Interviewer: The target is the HMA domain-containing protein from Bacteroidota: MAQQIKLKTNVKCGACVTAITPAMNALNASHWEVDLKSPDRILTVEGETAAAEIMAALEKSGYKGESI

The starting nanobody is: QVQLVESGGGSVQAGGSLRLSCAASGTVDSIVVMGWFRQAPGKEREGVAALLLDGGITYYADSVKGRFTVSLDNAKNTVYLQMNSLKPEDTALYYCAAALIYRSRPLRPSSYDYWGQGTQVTVSA

Structure prediction before any mutation:
């Protein structure tokens, strides 16, 4: 069963997306997406991944996520 | 609302080149990713190339790397697929796609929100 988690992030650009991709793809997630046009740069993750794991993946890449 | 219109398809001999065009209209400022896909008879639609518009970041299927190039003309809201060194196995209906959100697998069809009608490319031996 896919669980959907949303975080506010500071992922603002294409280069930012490239930077987080290795860590995000290492998560046990079936899907992730970033709304680059939104004010809060919402990251949505589907799968069996906890919010803490997602926040850690962002931090490894030099970015931040905040649970909504 | 985004509309996509492909053009530039045709028949060419192996080793030849074609350039496909995808003109976007409507709310084009909302587009973040443009992609090219293809579907041969009896096969699933597969990703060929994609372009993340911010920063010009490109993605290519292994089967086309070094032969195909995706590019953008911002002034015309048009994405191109330059196809060089064409092979018979490149024969397919080629589709343009656009996404309003960056999704984790840009060569997967499920990552896109809008689709064109397709343009046929036929490569003869």

How does it sit?

Designer: Numbering each chain sequentially, CDR3 pairs backbones with target strand residues Trp32 and Val34, CDR2 rests against the target's helical Gly14, and CDR1 reaches the target's loop residue Lys37. All structures and binding outcomes here are computed, not measured.

Interviewer: Take p.Ser30Asp, p.Val33Thr and p.Leu100Val. Binder Ser30 grazes target Lys37; the others make no steady contact.

Designer: The calculation strongly disfavors them. Asp30 forms a salt bridge with Lys37 and Val100 brushes it, but binder Val32 loses its packing there. The charge pair apparently cannot compensate.

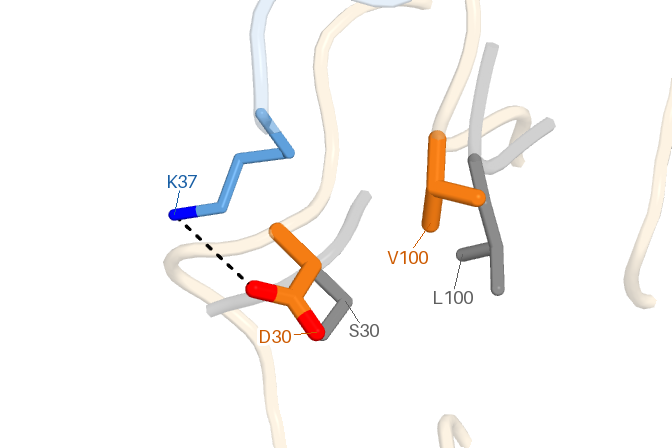
Substitutions p.Ser30Asp and p.Leu100Val near target Lys37, with old side chains gray, new ones orange and target residues blue. Dashes in these pictures mark polar contacts in a single prediction; the text follows the consensus of the predictions, so the two can differ.

Interviewer: What about p.Asp29Glu, p.Ile57Thr and p.Ile101Asn? Asp29 makes a backbone hydrogen bond to target Lys37, Ile57 touches target Gly14, and Ile101 lies against target Glu33 and Asp35.

Designer: Predicted affinity falls sharply. No reliable pose emerges, so the cause stays open.

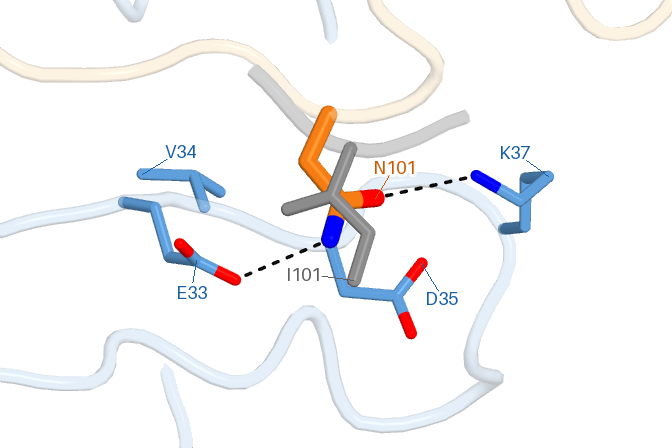
Substitution p.Ile101Asn beside target Glu33, Val34 and Asp35.

Interviewer: And p.Ile101Asn with p.Val32Glu, where the valine packs against target Lys37?

Designer: That is predicted to be very damaging, again without a dependable pose. Both remove hydrophobic side chains, perhaps costing packing.

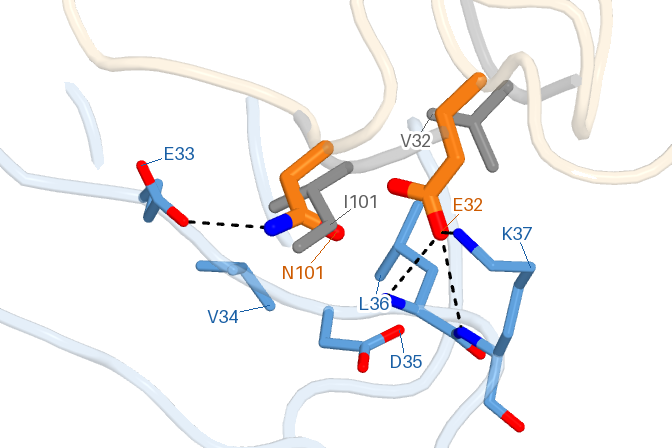
Substitutions p.Val32Glu and p.Ile101Asn with target residues Glu33 through Lys37.

Interviewer: Consider p.Asp54Glu with p.Ile101Val. In CDR2, Asp54 contacts target Cys13 and Gly14, hydrogen-bonding to the latter's backbone.

Designer: The pair is disfavored by the calculation. Val101 keeps isoleucine's partners; Glu54 keeps the hydrogen bond but loses Gly14 packing, possibly because it is too long.

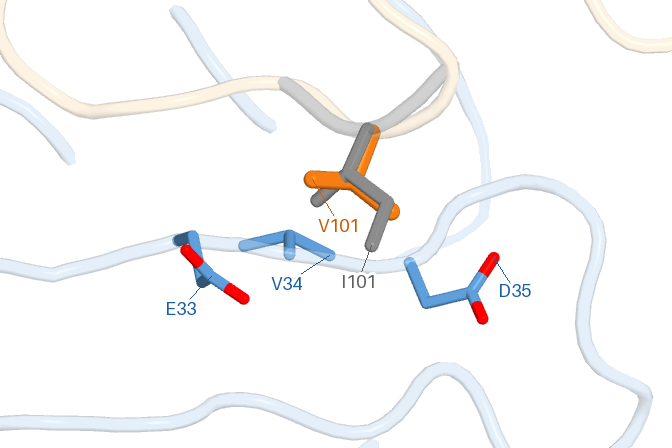
Substitution p.Ile101Val against target Glu33, Val34 and Asp35.

Interviewer: In CDR3, what of p.Tyr102Phe and p.Ser104Met? Tyr102 touches target Val17 and Trp32 and pairs with Val34's backbone. Ser104 packs against and hydrogen-bonds to target Trp32.

Designer: Predicted affinity rises, and this becomes the baseline. Both backbone pairings survive. Met104 gives up serine's side-chain hydrogen bond but adds packing on target His31, while binder Leu52 reaches target Val17. Less polar side chains probably suit this hydrophobic, aromatic patch.

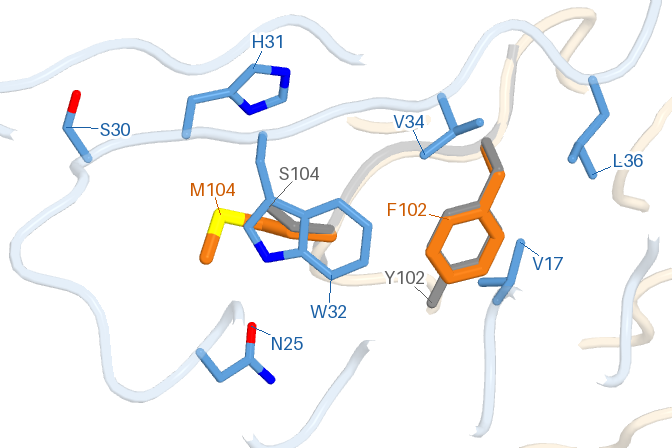
Substitutions p.Tyr102Phe and p.Ser104Met near target Val17, His31 and Trp32.

Interviewer: Now p.Leu52Ile, p.Tyr59Leu and p.Arg103Asn. Leu52 touches target Gly14 and Val17, and Tyr59 has no steady partner. Arg103 lies along target His31 and salt-bridges Glu33.

Designer: The calculation disfavors this heavily and finds no trustworthy pose. Losing the charge opposite Glu33 may contribute.

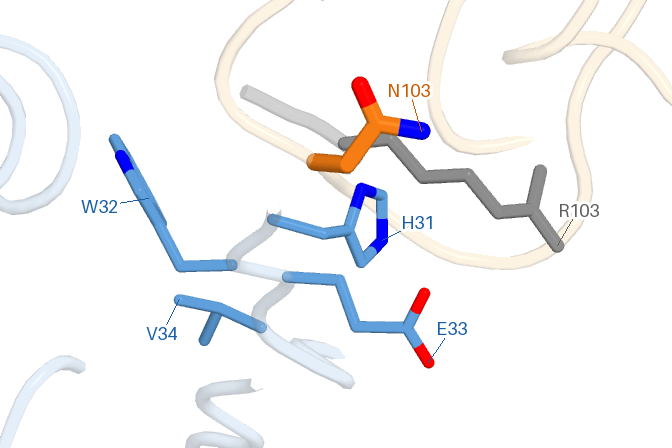
Substitution p.Arg103Asn, overlaid on the earlier pose, near target His31 and Glu33.

Interviewer: How about p.Ile31Thr and p.Tyr59Arg? Ile31 only skims target Lys37.

Designer: They are predicted to be advantageous and enter the baseline. Neither gains a contact, so any effect is probably indirect. Binder Val32 reaches target Leu36, and binder Leu53 and Asp54 bond backbone-to-backbone with target Gly14, replacing Asp54's side-chain bond.

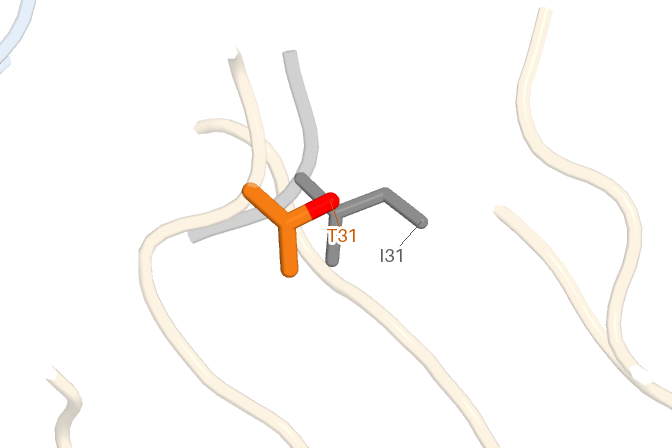
Substitution p.Ile31Thr, with no target residue close enough to draw.

Interviewer: Suppose p.Phe102Tyr and p.Met104Ser restore the original residues along the target strand, together with p.Gly56Val. Gly56 brushes target Gly14, Ala15 and Thr18.

Designer: Predicted affinity drops steeply. Val56 presses on Gly14, Ser104 lacks the His31 packing, and binder Val32, Leu52 and Leu53 lose their recent gains. Both crowding and poorer packing are plausible.

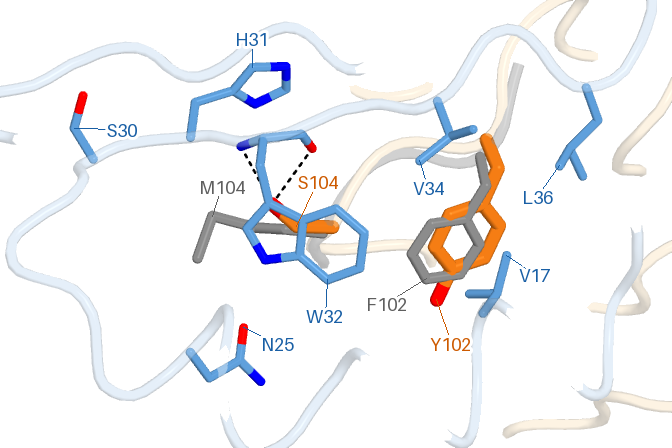
Substitutions p.Phe102Tyr and p.Met104Ser near target Val17, His31 and Trp32.

Interviewer: What happens with p.Leu53Arg and p.Gly55Val? Leu53 bonds to target Gly14's backbone, and Gly55 lightly touches Gly14 and Ala15.

Designer: They are predicted to be severely damaging, leaving the pose uncertain. Glycine permits tight turns that branched valine may resist.

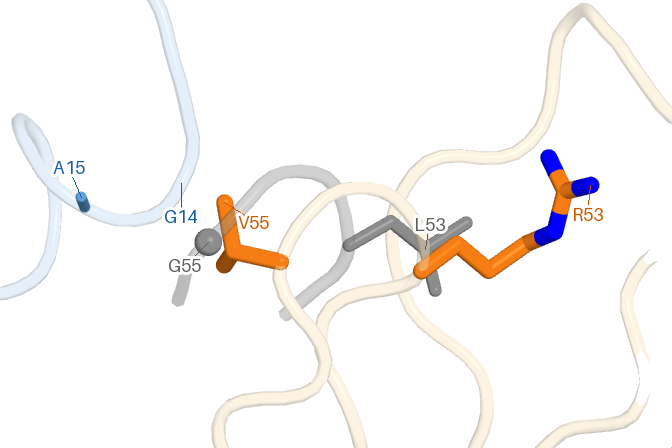
Substitutions p.Gly55Val and p.Leu53Arg by target Gly14 and Ala15.

Interviewer: Take p.Asp29Leu, p.Asp54Glu and p.Ile101Leu. Asp29 and Ile101 sit as before; Asp54 touches target Cys13 and bonds backbone-to-backbone with Gly14 and Ala15.

Designer: The calculation strongly disfavors these. Both leucines keep the old contacts, but Glu54 trades the backbone pairings for a side-chain bond to Gly14, and Leu53's bond disappears. CDR2 may be displaced.

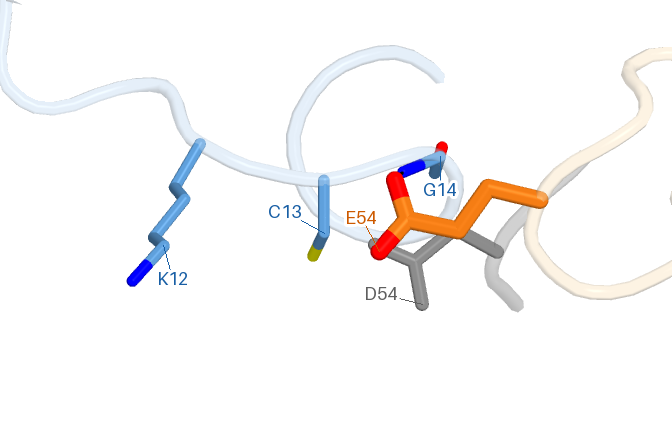
Substitution p.Asp54Glu beside target Lys12, Cys13 and Gly14.

Interviewer: And p.Asp29Gln, p.Gly55Leu and p.Arg103His, at the contacts with target Lys37, Gly14 and Glu33, respectively?

Designer: A large fall in affinity is predicted, with no convincing pose. Bulk in the turn or the lost charge could be responsible.

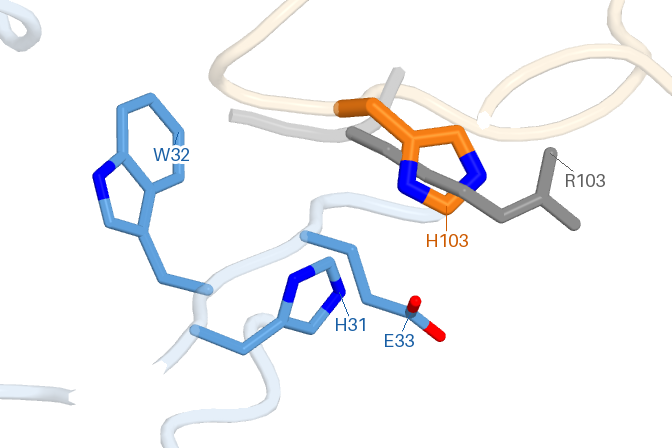
Substitution p.Arg103His, superimposed on the earlier pose, near target His31 and Glu33.

Interviewer: What about p.Leu53Gln, at the backbone bond to target Gly14, with p.Phe102Tyr, against target Val17 and Trp32?

Designer: Predicted affinity falls. Tyr102 keeps phenylalanine's contacts, but Gln53 disengages, binder Asp54 loses its backbone pairings, and Leu52 leaves Val17. Either substitution might unsettle CDR2.

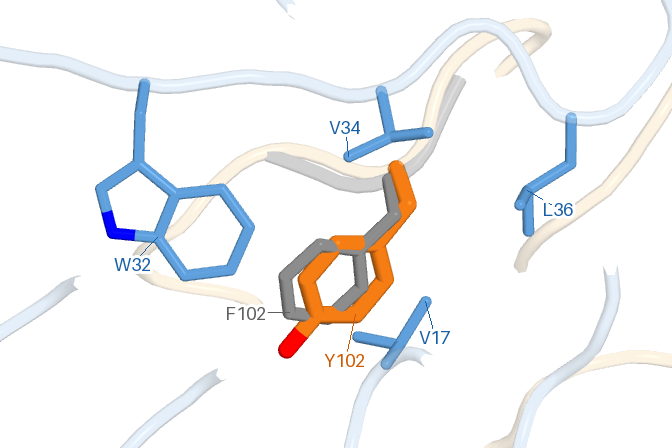
Substitution p.Phe102Tyr among target Val17, Trp32, Val34 and Leu36.

Interviewer: Consider p.Leu52Arg, p.Gly56Asn and p.Arg103Tyr. Leu52 rests on target Val17, Gly56 skims the target helix, and Arg103 pairs with target Glu33.

Designer: This is predicted to be highly damaging, and the pose is unresolved. Plausibly, the charge leaves a place that suits it and appears against a hydrophobic one.

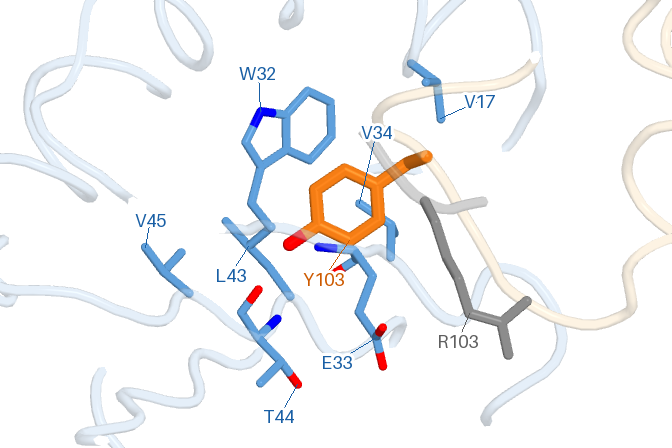
Substitution p.Arg103Tyr, laid over the earlier pose, near target Trp32, Glu33 and Val34.

Interviewer: How do p.Ser30Arg, p.Ile57Gln and p.Arg59Tyr fare? Ser30 grazes target Lys37, Ile57 now packs against target Thr18 with a backbone hydrogen bond, and Arg59 has no steady partner.

Designer: The calculation favors them, giving a new baseline. Arg30 packs against Lys37 and hydrogen-bonds to its backbone, so long reach may outweigh like charges. Gln57 preserves the Thr18 contacts, and Tyr59 stays unengaged. The credit cannot be divided.

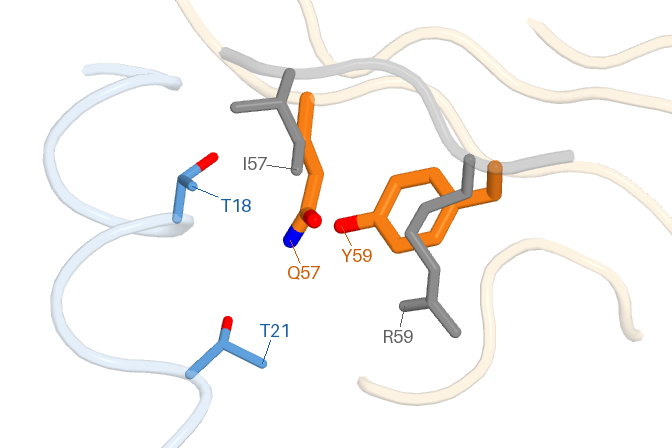
Substitutions p.Ile57Gln and p.Arg59Tyr with target Thr18 and Thr21.

Interviewer: Then p.Asp29Asn, p.Gly56Ala and p.Arg103His, where the old residues meet target Lys37, the helix and Glu33?

Designer: Predicted affinity falls markedly. His103 hydrogen-bonds to target His31 and Glu33 but forms no salt bridge. Asn29 loses its hydrogen bond, and Ala56 presses on target Gly14 and Ala15 as Leu53's bond goes. Even a methyl group may crowd this turn.

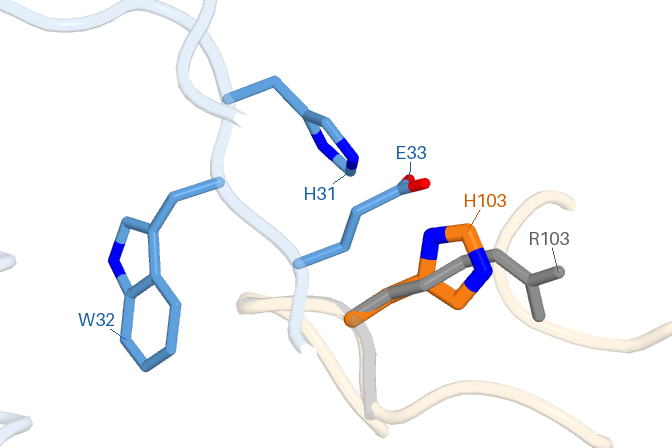
Substitution p.Arg103His beside target His31, Trp32 and Glu33.

Interviewer: And p.Arg30Asp, p.Gly56Val and p.Ile101Arg? Arg30 holds target Lys37, Gly56 skims the helix, and Ile101 lies against target Glu33 and Asp35.

Designer: They are strongly disfavored by the calculation, although Arg101 salt-bridges both acidic residues. Asp30 merely brushes Lys37, Val56 has no steady contact, and CDR2 loses contacts with target Cys13, Gly14 and Val17. Those losses probably outweigh the charge pairs.

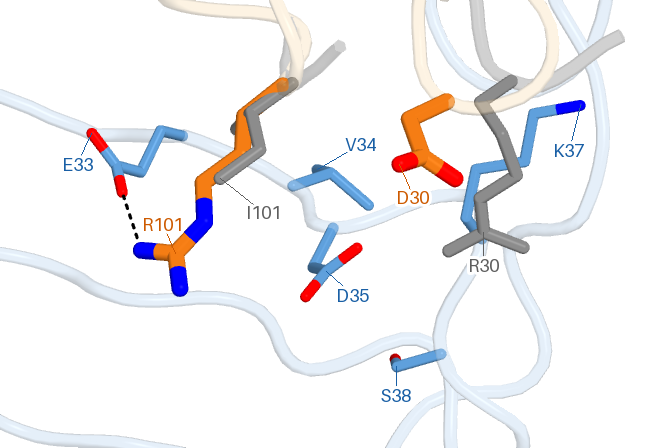
Substitutions p.Ile101Arg and p.Arg30Asp near target Glu33, Asp35 and Lys37.

Interviewer: Which design is best overall?

Designer: The one carrying p.Ser30Arg, p.Ile31Thr, p.Ile57Gln, p.Tyr102Phe and p.Ser104Met. Its predicted binding is far better than the start's, with a confidently modelled interface.

Its sequence is: QVQLVESGGGSVQAGGSLRLSCAASGTVDRTVVMGWFRQAPGKEREGVAALLLDGGQTYYADSVKGRFTVSLDNAKNTVYLQMNSLKPEDTALYYCAAALIFRMRPLRPSSYDYWGQGTQVTVSA

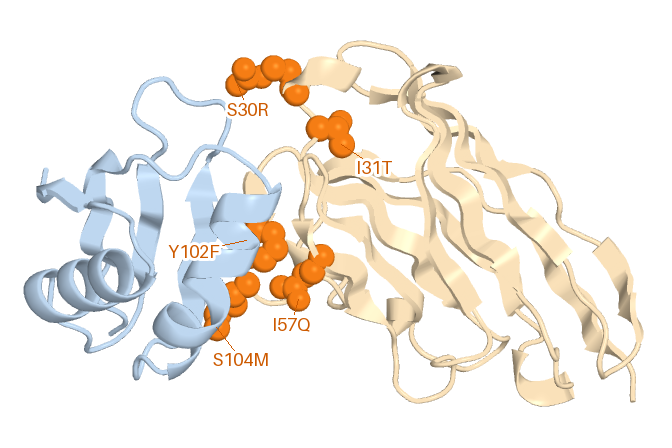
The whole final complex, with the target pale blue, the binder pale orange and changed side chains as orange spheres.

Interviewer: What does this target want from a binder?

Designer: With the caveat that no substitution is tested alone, the predictions favor CDR3 backbone pairing along target Trp32 and Val34, with nonpolar Phe102 and Met104 covering target Val17, His31 and Trp32. They favor Ile101 against target Glu33 and Asp35, and positively charged Arg103 opposite Glu33.

At the target helix, they favor hydrophobic Leu52 on Val17, backbone bonds from Leu53 and short Asp54, and Gln57 at Thr18. Around target Leu36 and Lys37, they favor Asp29, long Arg30 and hydrophobic Val32.

They disfavor designs that enlarge binder Gly55 or Gly56, lengthen Asp54, replace Arg103, or gain salt bridges while giving up packing and backbone bonds.